Researcher: The target is a bacterial peptidase.

Target sequence: MPLEGFPPEYARELEKKFSAELCLNVRATVHAGRTPKMFGPSKQMLGERVRDELKVPLQRLYDVTPKTIFVVLTRDDLNSEDGGTRFLFAMHFPPERLSVVSMARLSDSFFGKKDTPEVTKLRLYKMVKKAIGTQYYAYPRSTDLKSVMYSPVMSLDDLDAVGTDF

Starting minibinder: MSLYEKIREVIKESREFRRRKLEAGLLTEEEAYKVLAEFLEDFIEKHPEVFEDEEAKEKLYNIPPIIKLR

Folding the sequences together gives this model.
């Protein structure tokens, strides 16, 4: 589910890829707005607030079932309310079957390098696949870099080293 | 080896340390989030000139954990 301002072409590519690869009914056509309530004082989106704003409206969507999971996609920078981090790449909320994934720091421009869409897409693919593994399949976190379930991802270097398979 | 590449090596070392401790049950997940910051704080103590290298400086600040400067 892309939030307002997320590149819709990236969301559609993820839909096609995971629908085919995982044989799931993946839909990227459900959109939500960005509300001021989702943001903290640092102009970062706070994942707990995104969860709280969306958990009820999402359950009211047409054809939601008890097995439905939500991966919220945002272009905004992400953090937690707990104040223990400078930012986060993603947050997972198993009770709500909801993850929030940010693409803000997936661009090489944070390292002074030229952006390439294919690198950004691969990073985003890995983050979303991990969210699906967590929320839909209930796969445990892994210490194996070959697994997309590798945790914790503490840098883009970690993310780039992570494999693509469960 | 540039300071940037040395930081990349520290990140790799922290991953291996974290893996070993987690597999041995000697580290909680909350503590695992602090491992990289601790490794980088030690690196900064040994290489304070990193803050004069813009590429290396940006690498240090583009990680989730808060790095304490002393």

Modeller: All structures and outcomes here are computed, and none is an experimental measurement.

Researcher: The first step makes Ile11→Asn and Arg18→Ile in the binder's first helix and Pro65→Val in its tail loop. Ile11 rests on target Asp157, Arg18 meets target Tyr150, Pro152 and Asp158, and Pro65 lies against target Met154. What happens?

Modeller: Predicted affinity is about the same, so the starting design remains the current lead. Asn11 hydrogen-bonds to target Ser155 and Asp158, while Ile18 and Val65 only graze the target. The new bonds may offset the loss of Arg18's salt bridge.

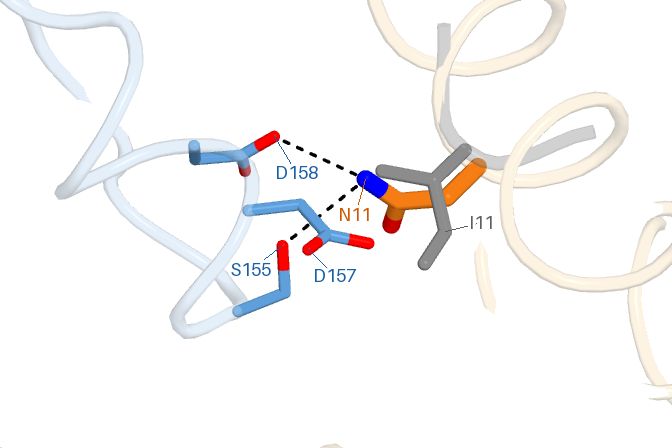
Ile11→Asn beside target Ser155, Asp157 and Asp158, with the old side chain gray, the new one orange and target residues blue. These views use one predicted model apiece and draw its polar contacts as dashes; some don't hold up in repeat predictions, and the text doesn't count them.

Researcher: What about Glu58→Asn in the fourth helix with Ile66→Lys in the loop? Glu58 brushes target Phe111, and Ile66 sits on target Gly84 and Thr85.

Modeller: The pair is predicted to strengthen binding, and both edits enter the current lead. Asn58 has no lasting contact, while Lys66 keeps the packing and hydrogen-bonds to the backbone of target Gly83. A long chain with a polar tip plausibly suits that loop, though either edit could be responsible.

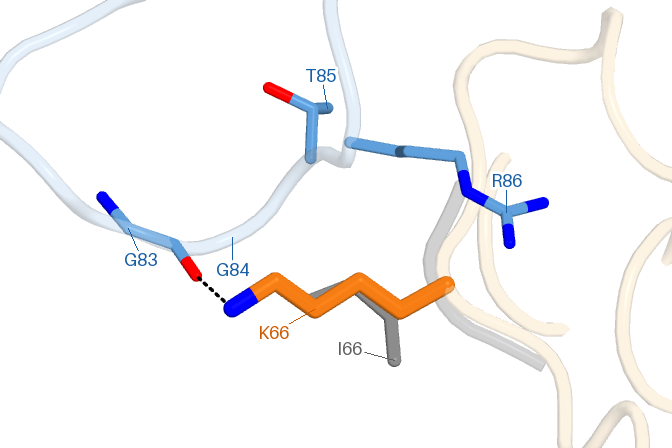
Ile66→Lys beside target Gly83, Gly84, Thr85 and Arg86.

Researcher: Take Glu29→Arg in the second helix, with Pro65→Phe. Glu29 forms a salt bridge with target Arg141, and Pro65 now lightly touches target Arg86 and Met154.

Modeller: Predicted affinity is much lower. Phe65 packs against target Thr85 and Met154, but Arg29 brings a positive charge close to target Arg141. Turning attraction into repulsion is a likely contributor.

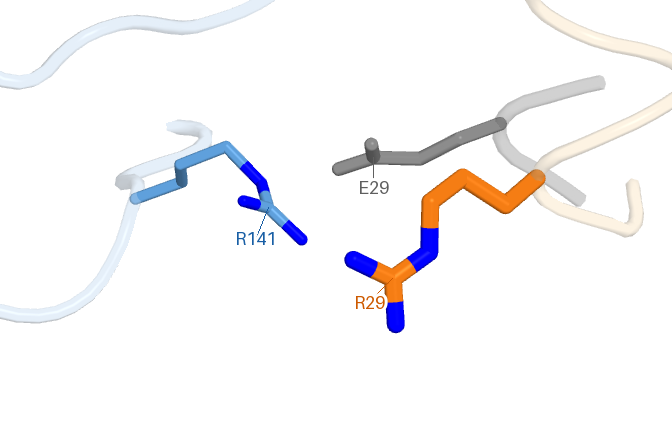
Glu29→Arg near target Arg141, with the old binder laid onto the new pose.

Researcher: And Arg15→Met, Glu23→Asp and Tyr61→Glu? In the first helix, Arg15 lies on target Leu145 and Tyr150 and pairs with Asp158, while Glu23 hydrogen-bonds to target Thr143. Tyr61, in the fourth, skims target Arg86, Phe87 and Arg105.

Modeller: These are predicted to weaken binding greatly, and the binder has no reliable placement. Methionine cannot supply Arg15's salt bridge, which may matter, but the other edits could share the blame.

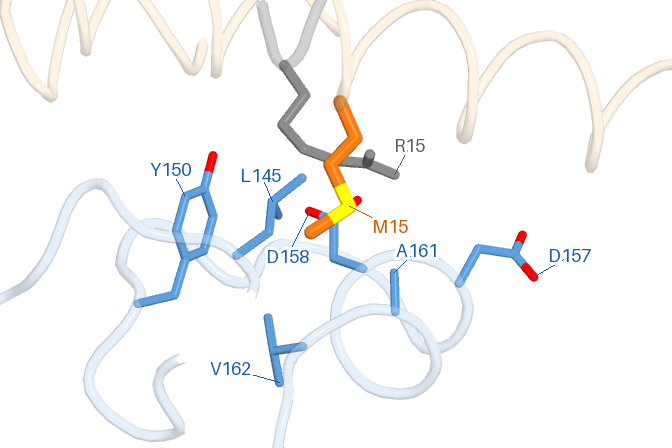
Arg15→Met near target Leu145, Tyr150 and Asp158.

Researcher: How does Tyr33→Phe fare alone? This second-helix tyrosine leans on target Thr85 and Met154.

Modeller: It is predicted to be harmful. Phe33 touches the same residues, so the contacts don't explain the loss. The hydroxyl may suit this partly polar setting.

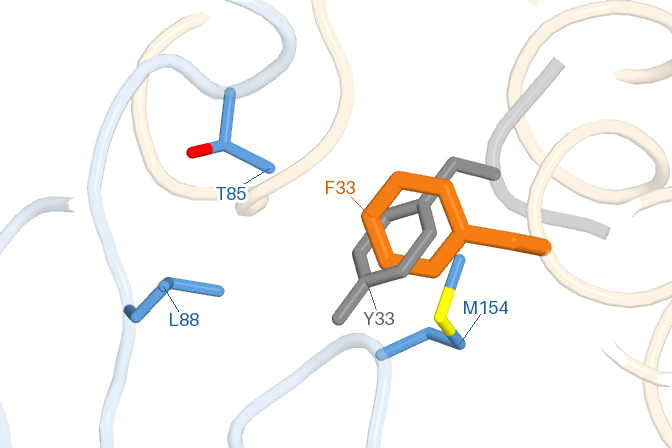
Tyr33→Phe beside target Thr85, Leu88 and Met154.

Researcher: Suppose the only edit is Arg15→Leu, at the residue that touches target Leu145 and Tyr150 and pairs with Asp158.

Modeller: Predicted affinity falls sharply, and no dependable pose emerges. This isolates position 15. Like methionine, leucine is hydrophobic and uncharged, suggesting that the site needs arginine's reach and charge as well as its packing.

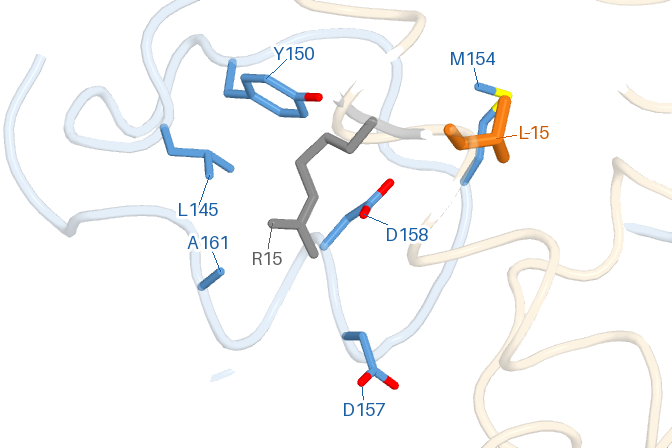
Arg15→Leu near target Leu145, Tyr150 and Asp158, with the variant laid onto the earlier design's pose.

Researcher: Consider Lys59→Tyr, Tyr61→Leu and Pro64→Val. Lys59, in the fourth helix, pairs with target Asp157, and Tyr61 skims target Arg86, Phe87 and Arg105. In the loop, Pro64 bonds backbone to backbone with target Arg86 and nestles against Phe87, Phe89 and Met154.

Modeller: The combination is predicted to be very harmful, leaving the binder's position uncertain. The lost salt bridge or a branched side chain in the loop could contribute, but the edits can't be separated.

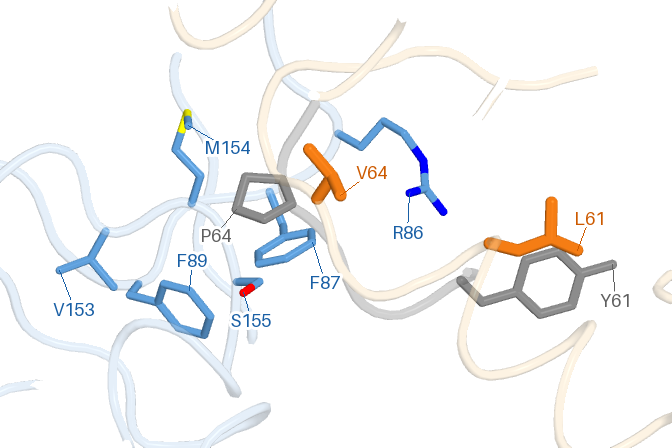
Pro64→Val and Tyr61→Leu near target Arg86, Phe87, Phe89 and Met154.

Researcher: What does Pro64→Ser do by itself, given proline's bond to target Arg86 and its packing against Phe87, Phe89 and Met154?

Modeller: Predicted affinity is higher, and Ser64 joins the current lead. It keeps the bond to target Arg86 and adds hydrogen bonds to the backbones of target Met154 and Phe87. Serine has a backbone NH and a hydroxyl, both missing from proline, and these probably repay the lost packing on target Phe89.

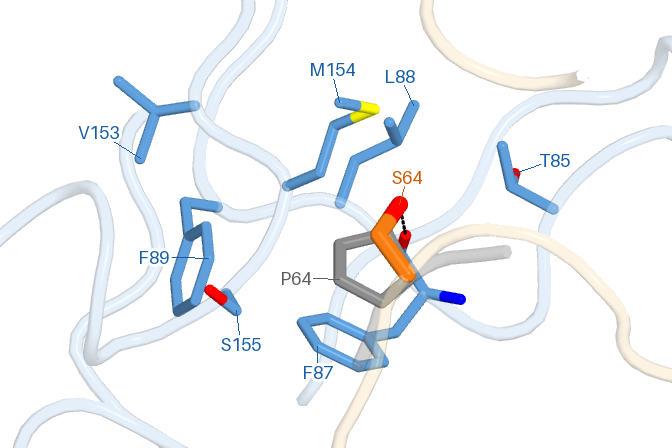
Pro64→Ser among target Phe87, Phe89 and Met154.

Researcher: Now Ala32→Tyr with Lys66→Ser. Ala32, in the second helix, touches target Pro152. Lys66 lies along target Gly84 and Thr85 and bonds to Gly83.

Modeller: They are predicted to weaken binding severely, with no trustworthy pose. Tyrosine may be too large for alanine's place, and serine may be too short to reach target Gly83.

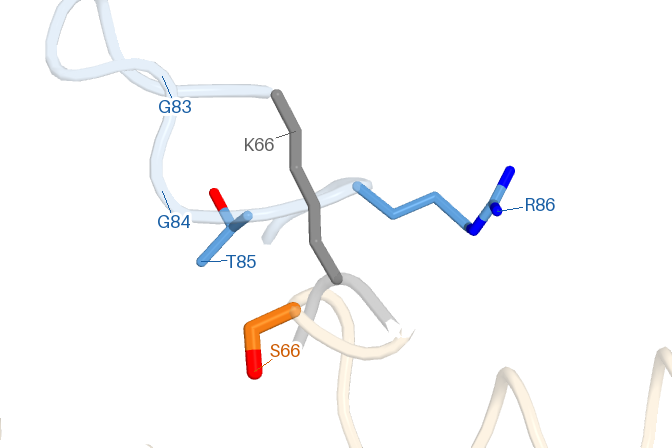
Lys66→Ser near target Gly83, Gly84 and Thr85, with the variant laid onto the earlier design's pose.

Researcher: What of Ile11→Met, Ala32→Val and Lys66→Arg? The old residues touch target Asp157, Pro152 and the Gly83 to Thr85 stretch, respectively.

Modeller: Predicted affinity drops a long way. Met11 only grazes target Ser155 and Asp158, Val32 still meets target Pro152, and Arg66 hydrogen-bonds along the backbone from target Gly83 to Thr85. Those extra bonds don't rescue the design, and the contacts give no clear cause.

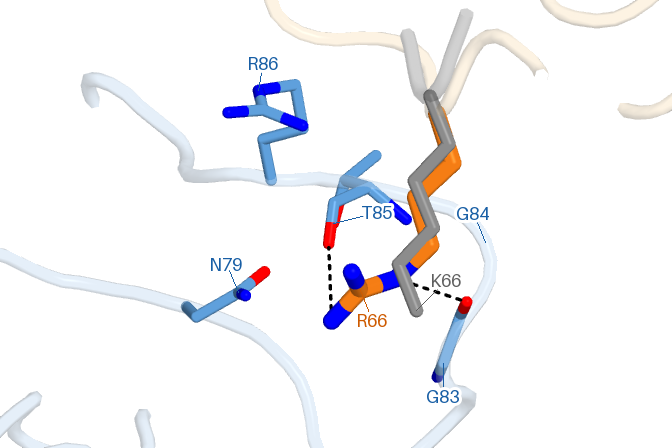
Lys66→Arg beside target Gly83, Gly84 and Thr85.

Researcher: Another step combines Arg8→Tyr, Tyr61→Leu and Lys66→Arg. Arg8, in the first helix, pairs with target Asp157, Tyr61 rests on target Arg86, and Lys66 contacts target Gly83 to Thr85.

Modeller: This set is predicted to be strongly harmful, and the binder finds no convincing position. Losing a positive partner for target Asp157 is one possibility, though both other edits have also appeared in variants with much lower predicted affinity.

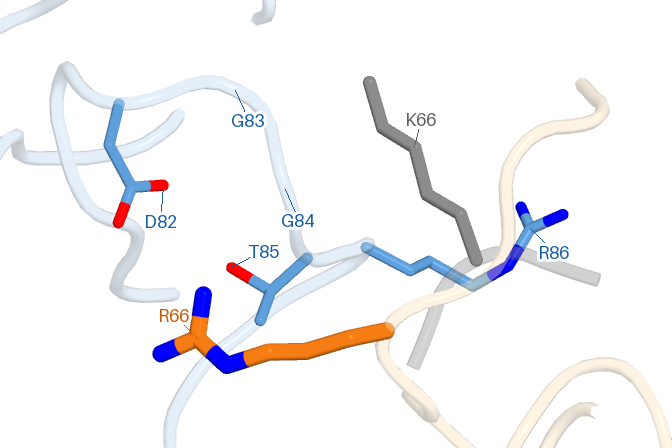
Lys66→Arg near target Gly83, Gly84 and Thr85, with the variant laid onto the earlier design's pose.

Researcher: How about Lys59→Tyr with Ile63→Val? Lys59 pairs with target Asp157, and Ile63, in the loop, brushes target Arg86, Phe87, Met154 and Ser155.

Modeller: Predicted affinity is lower. Val63 keeps the same light contacts, whereas Tyr59 merely skims target Ser155 and Asp157, and binder Ile11 loses its packing on that aspartate. The missing salt bridge seems the likelier cause.

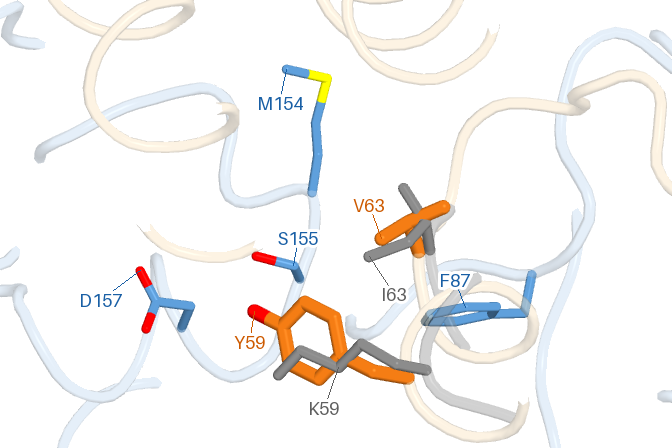
Ile63→Val and Lys59→Tyr near target Phe87, Met154, Ser155 and Asp157.

Researcher: And Ile63→Tyr alone, where isoleucine lightly touches target Arg86, Phe87, Met154 and Ser155?

Modeller: That edit is predicted to weaken binding drastically, and the pose becomes unreliable. Light contact need not mean spare room: a bulky ring may dislodge the loop that carries binder Ser64.

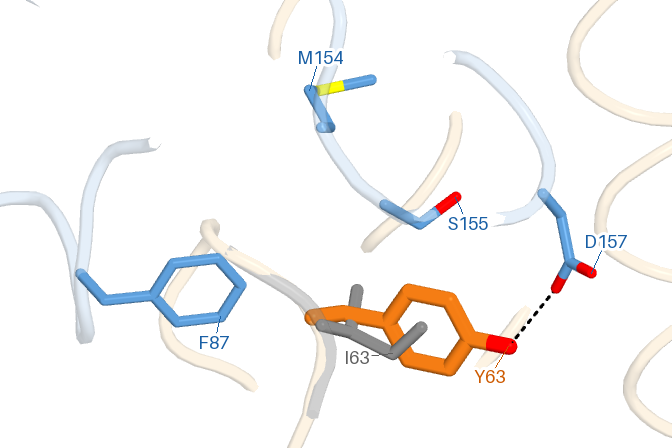
Ile63→Tyr near target Phe87, Met154, Ser155 and Asp157.

Researcher: Take Leu22→Met and Glu23→Lys in the first helix, plus Ile63→Val. Leu22 rests on target Thr143, Glu23 now has no stable contact, and Ile63 has those same light touches.

Modeller: Together they are predicted to be helpful, and all three pass into the current lead. Met22 packs against target Pro152, Lys23 grazes target Thr143, and Val63 keeps isoleucine's contacts. Binder Arg15 gains packing on target Leu145 and Asp158, and binder Arg18 on target Met154. The helix may sit more snugly, but no single edit can take the credit.

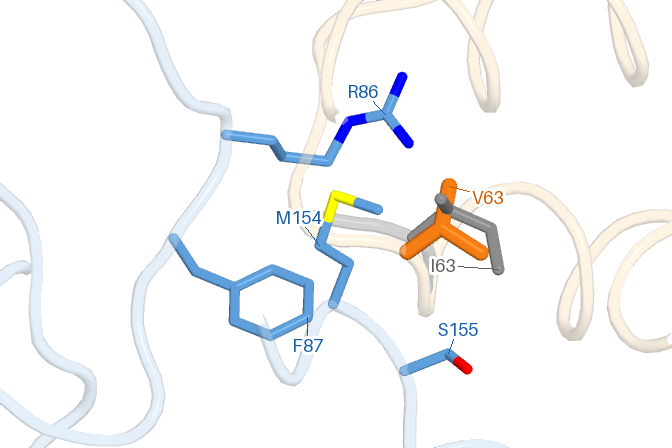
Ile63→Val beside target Arg86, Phe87, Met154 and Ser155.

Researcher: What follows from Glu29→Asp, Lys59→Ile and Lys66→Gly? Glu29 pairs with target Arg141 and touches Pro152, Lys59 pairs with target Asp157, and Lys66 contacts target Gly83 to Thr85.

Modeller: Predicted affinity is far lower. Asp29 keeps the salt bridge without the packing, Ile59 loses steady contact, and Gly66 scarcely meets the target loop. Each replacement is shorter, and the losses probably add up.

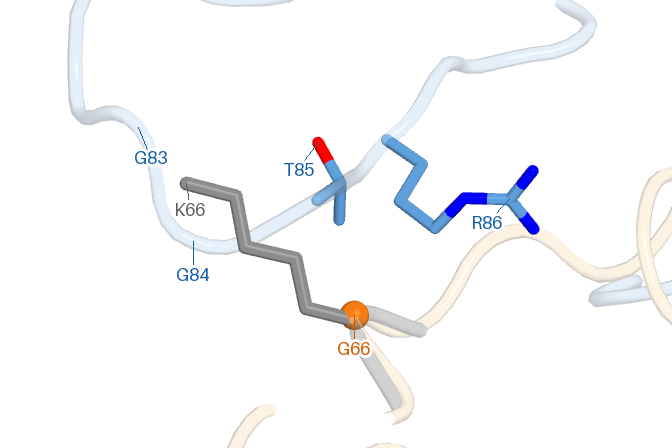
Lys66→Gly beside target Gly83, Gly84, Thr85 and Arg86.

Researcher: What if Ser64→Phe accompanies Lys66→Gly? Ser64 bonds to the backbones of target Arg86, Phe87 and Met154, and Lys66 to that of target Gly83.

Modeller: The pair is predicted to be highly harmful. Phe64 packs widely, on target Thr85, Phe87, Leu88, Val153 and Met154, and keeps the Arg86 bond, but the bonds to target Phe87, Met154 and Gly83 disappear. Added hydrophobic contact apparently cannot make up for the losses.

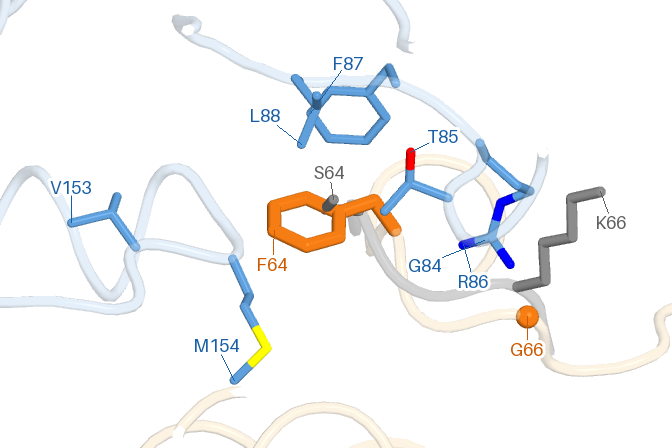
Ser64→Phe and Lys66→Gly near target Thr85, Arg86, Phe87 and Met154.

Researcher: Consider Arg19→Phe with Tyr33→His. Arg19, in the first helix, bonds to the backbone of target Thr143 and lies on Leu145 and Tyr150. Tyr33 covers target Thr85, Pro152 and Met154.

Modeller: They are predicted to weaken binding considerably. Phe19 only packs against target Thr143, His33 retains only target Met154, and binder Arg18 loses its salt bridge to target Asp158. Both helices seem to lose some grip.

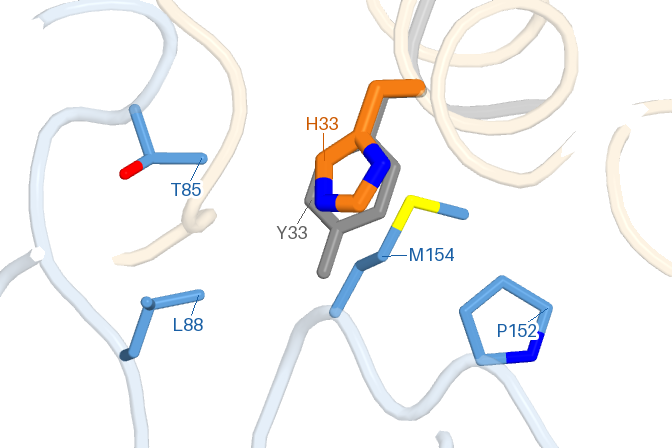
Tyr33→His near target Thr85, Pro152 and Met154.

Researcher: And Arg19→Met, Lys23→Leu and Glu29→Ala? Arg19 contacts target Thr143, Leu145 and Tyr150, Lys23 grazes target Thr143, and Glu29 meets target Arg141 and Pro152.

Modeller: Predicted affinity is much lower. Met19 keeps only target Tyr150, Leu23 still grazes target Thr143, and Ala29 cannot form a salt bridge. Removing the polar links at 19 and 29 is a plausible cause.

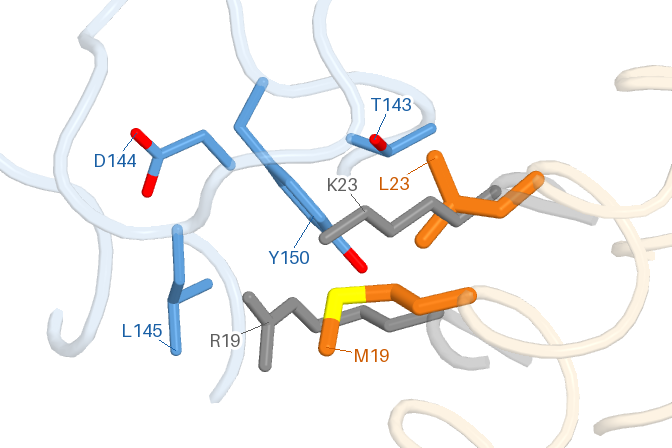
Arg19→Met and Lys23→Leu near target Thr143, Leu145 and Tyr150.

Researcher: Which design is best overall?

Modeller: The current lead, carrying Leu22→Met, Glu23→Lys, Glu58→Asn, Ile63→Val, Pro64→Ser and Ile66→Lys. Its predicted affinity is far higher than the starting design's, and its interface is modelled with confidence.

Final sequence: MSLYEKIREVIKESREFRRRKMKAGLLTEEEAYKVLAEFLEDFIEKHPEVFEDEEAKNKLYNVSPKIKLR

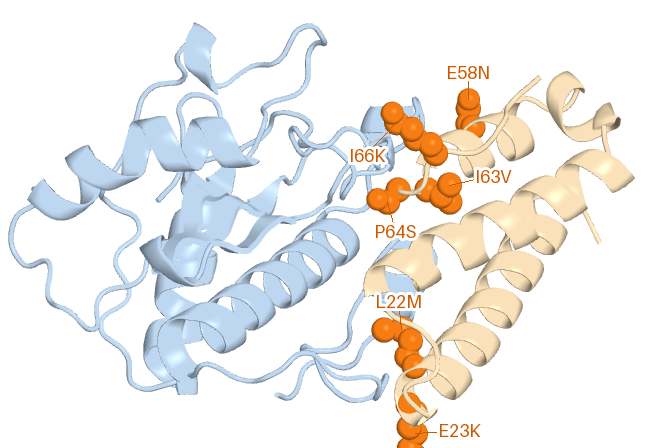
The whole final complex, with the target pale blue, the binder pale orange and side chains that differ from the start as orange spheres.

Researcher: What does this target want from a binder?

Modeller: The predictions favor complementary charges: binder Arg8 and Lys59 for target Asp157, Arg15 and Arg18 for target Asp158, and Glu29 for target Arg141. The case for Arg15 is clearest, while Arg18 was replaced in a variant with no net predicted change. Binder Arg19 adds a backbone bond to target Thr143.

Around target Pro152 and Met154, they favor packing from binder Met22, Ala32, Tyr33 and Leu36, with tyrosine preferred to phenylalanine at 33. In the binder's loop, they favor a compact aliphatic residue at 63, serine at 64 to bond with the target backbone, and lysine at 66 to reach target Gly83.

Avoid a hydrophobic residue at 15 and a bulky ring at 63. Positive charge at 29, larger residues at 32, uncharged residues at 19 or 59 and short ones at 66 also look unfavorable, though those appear only alongside other edits.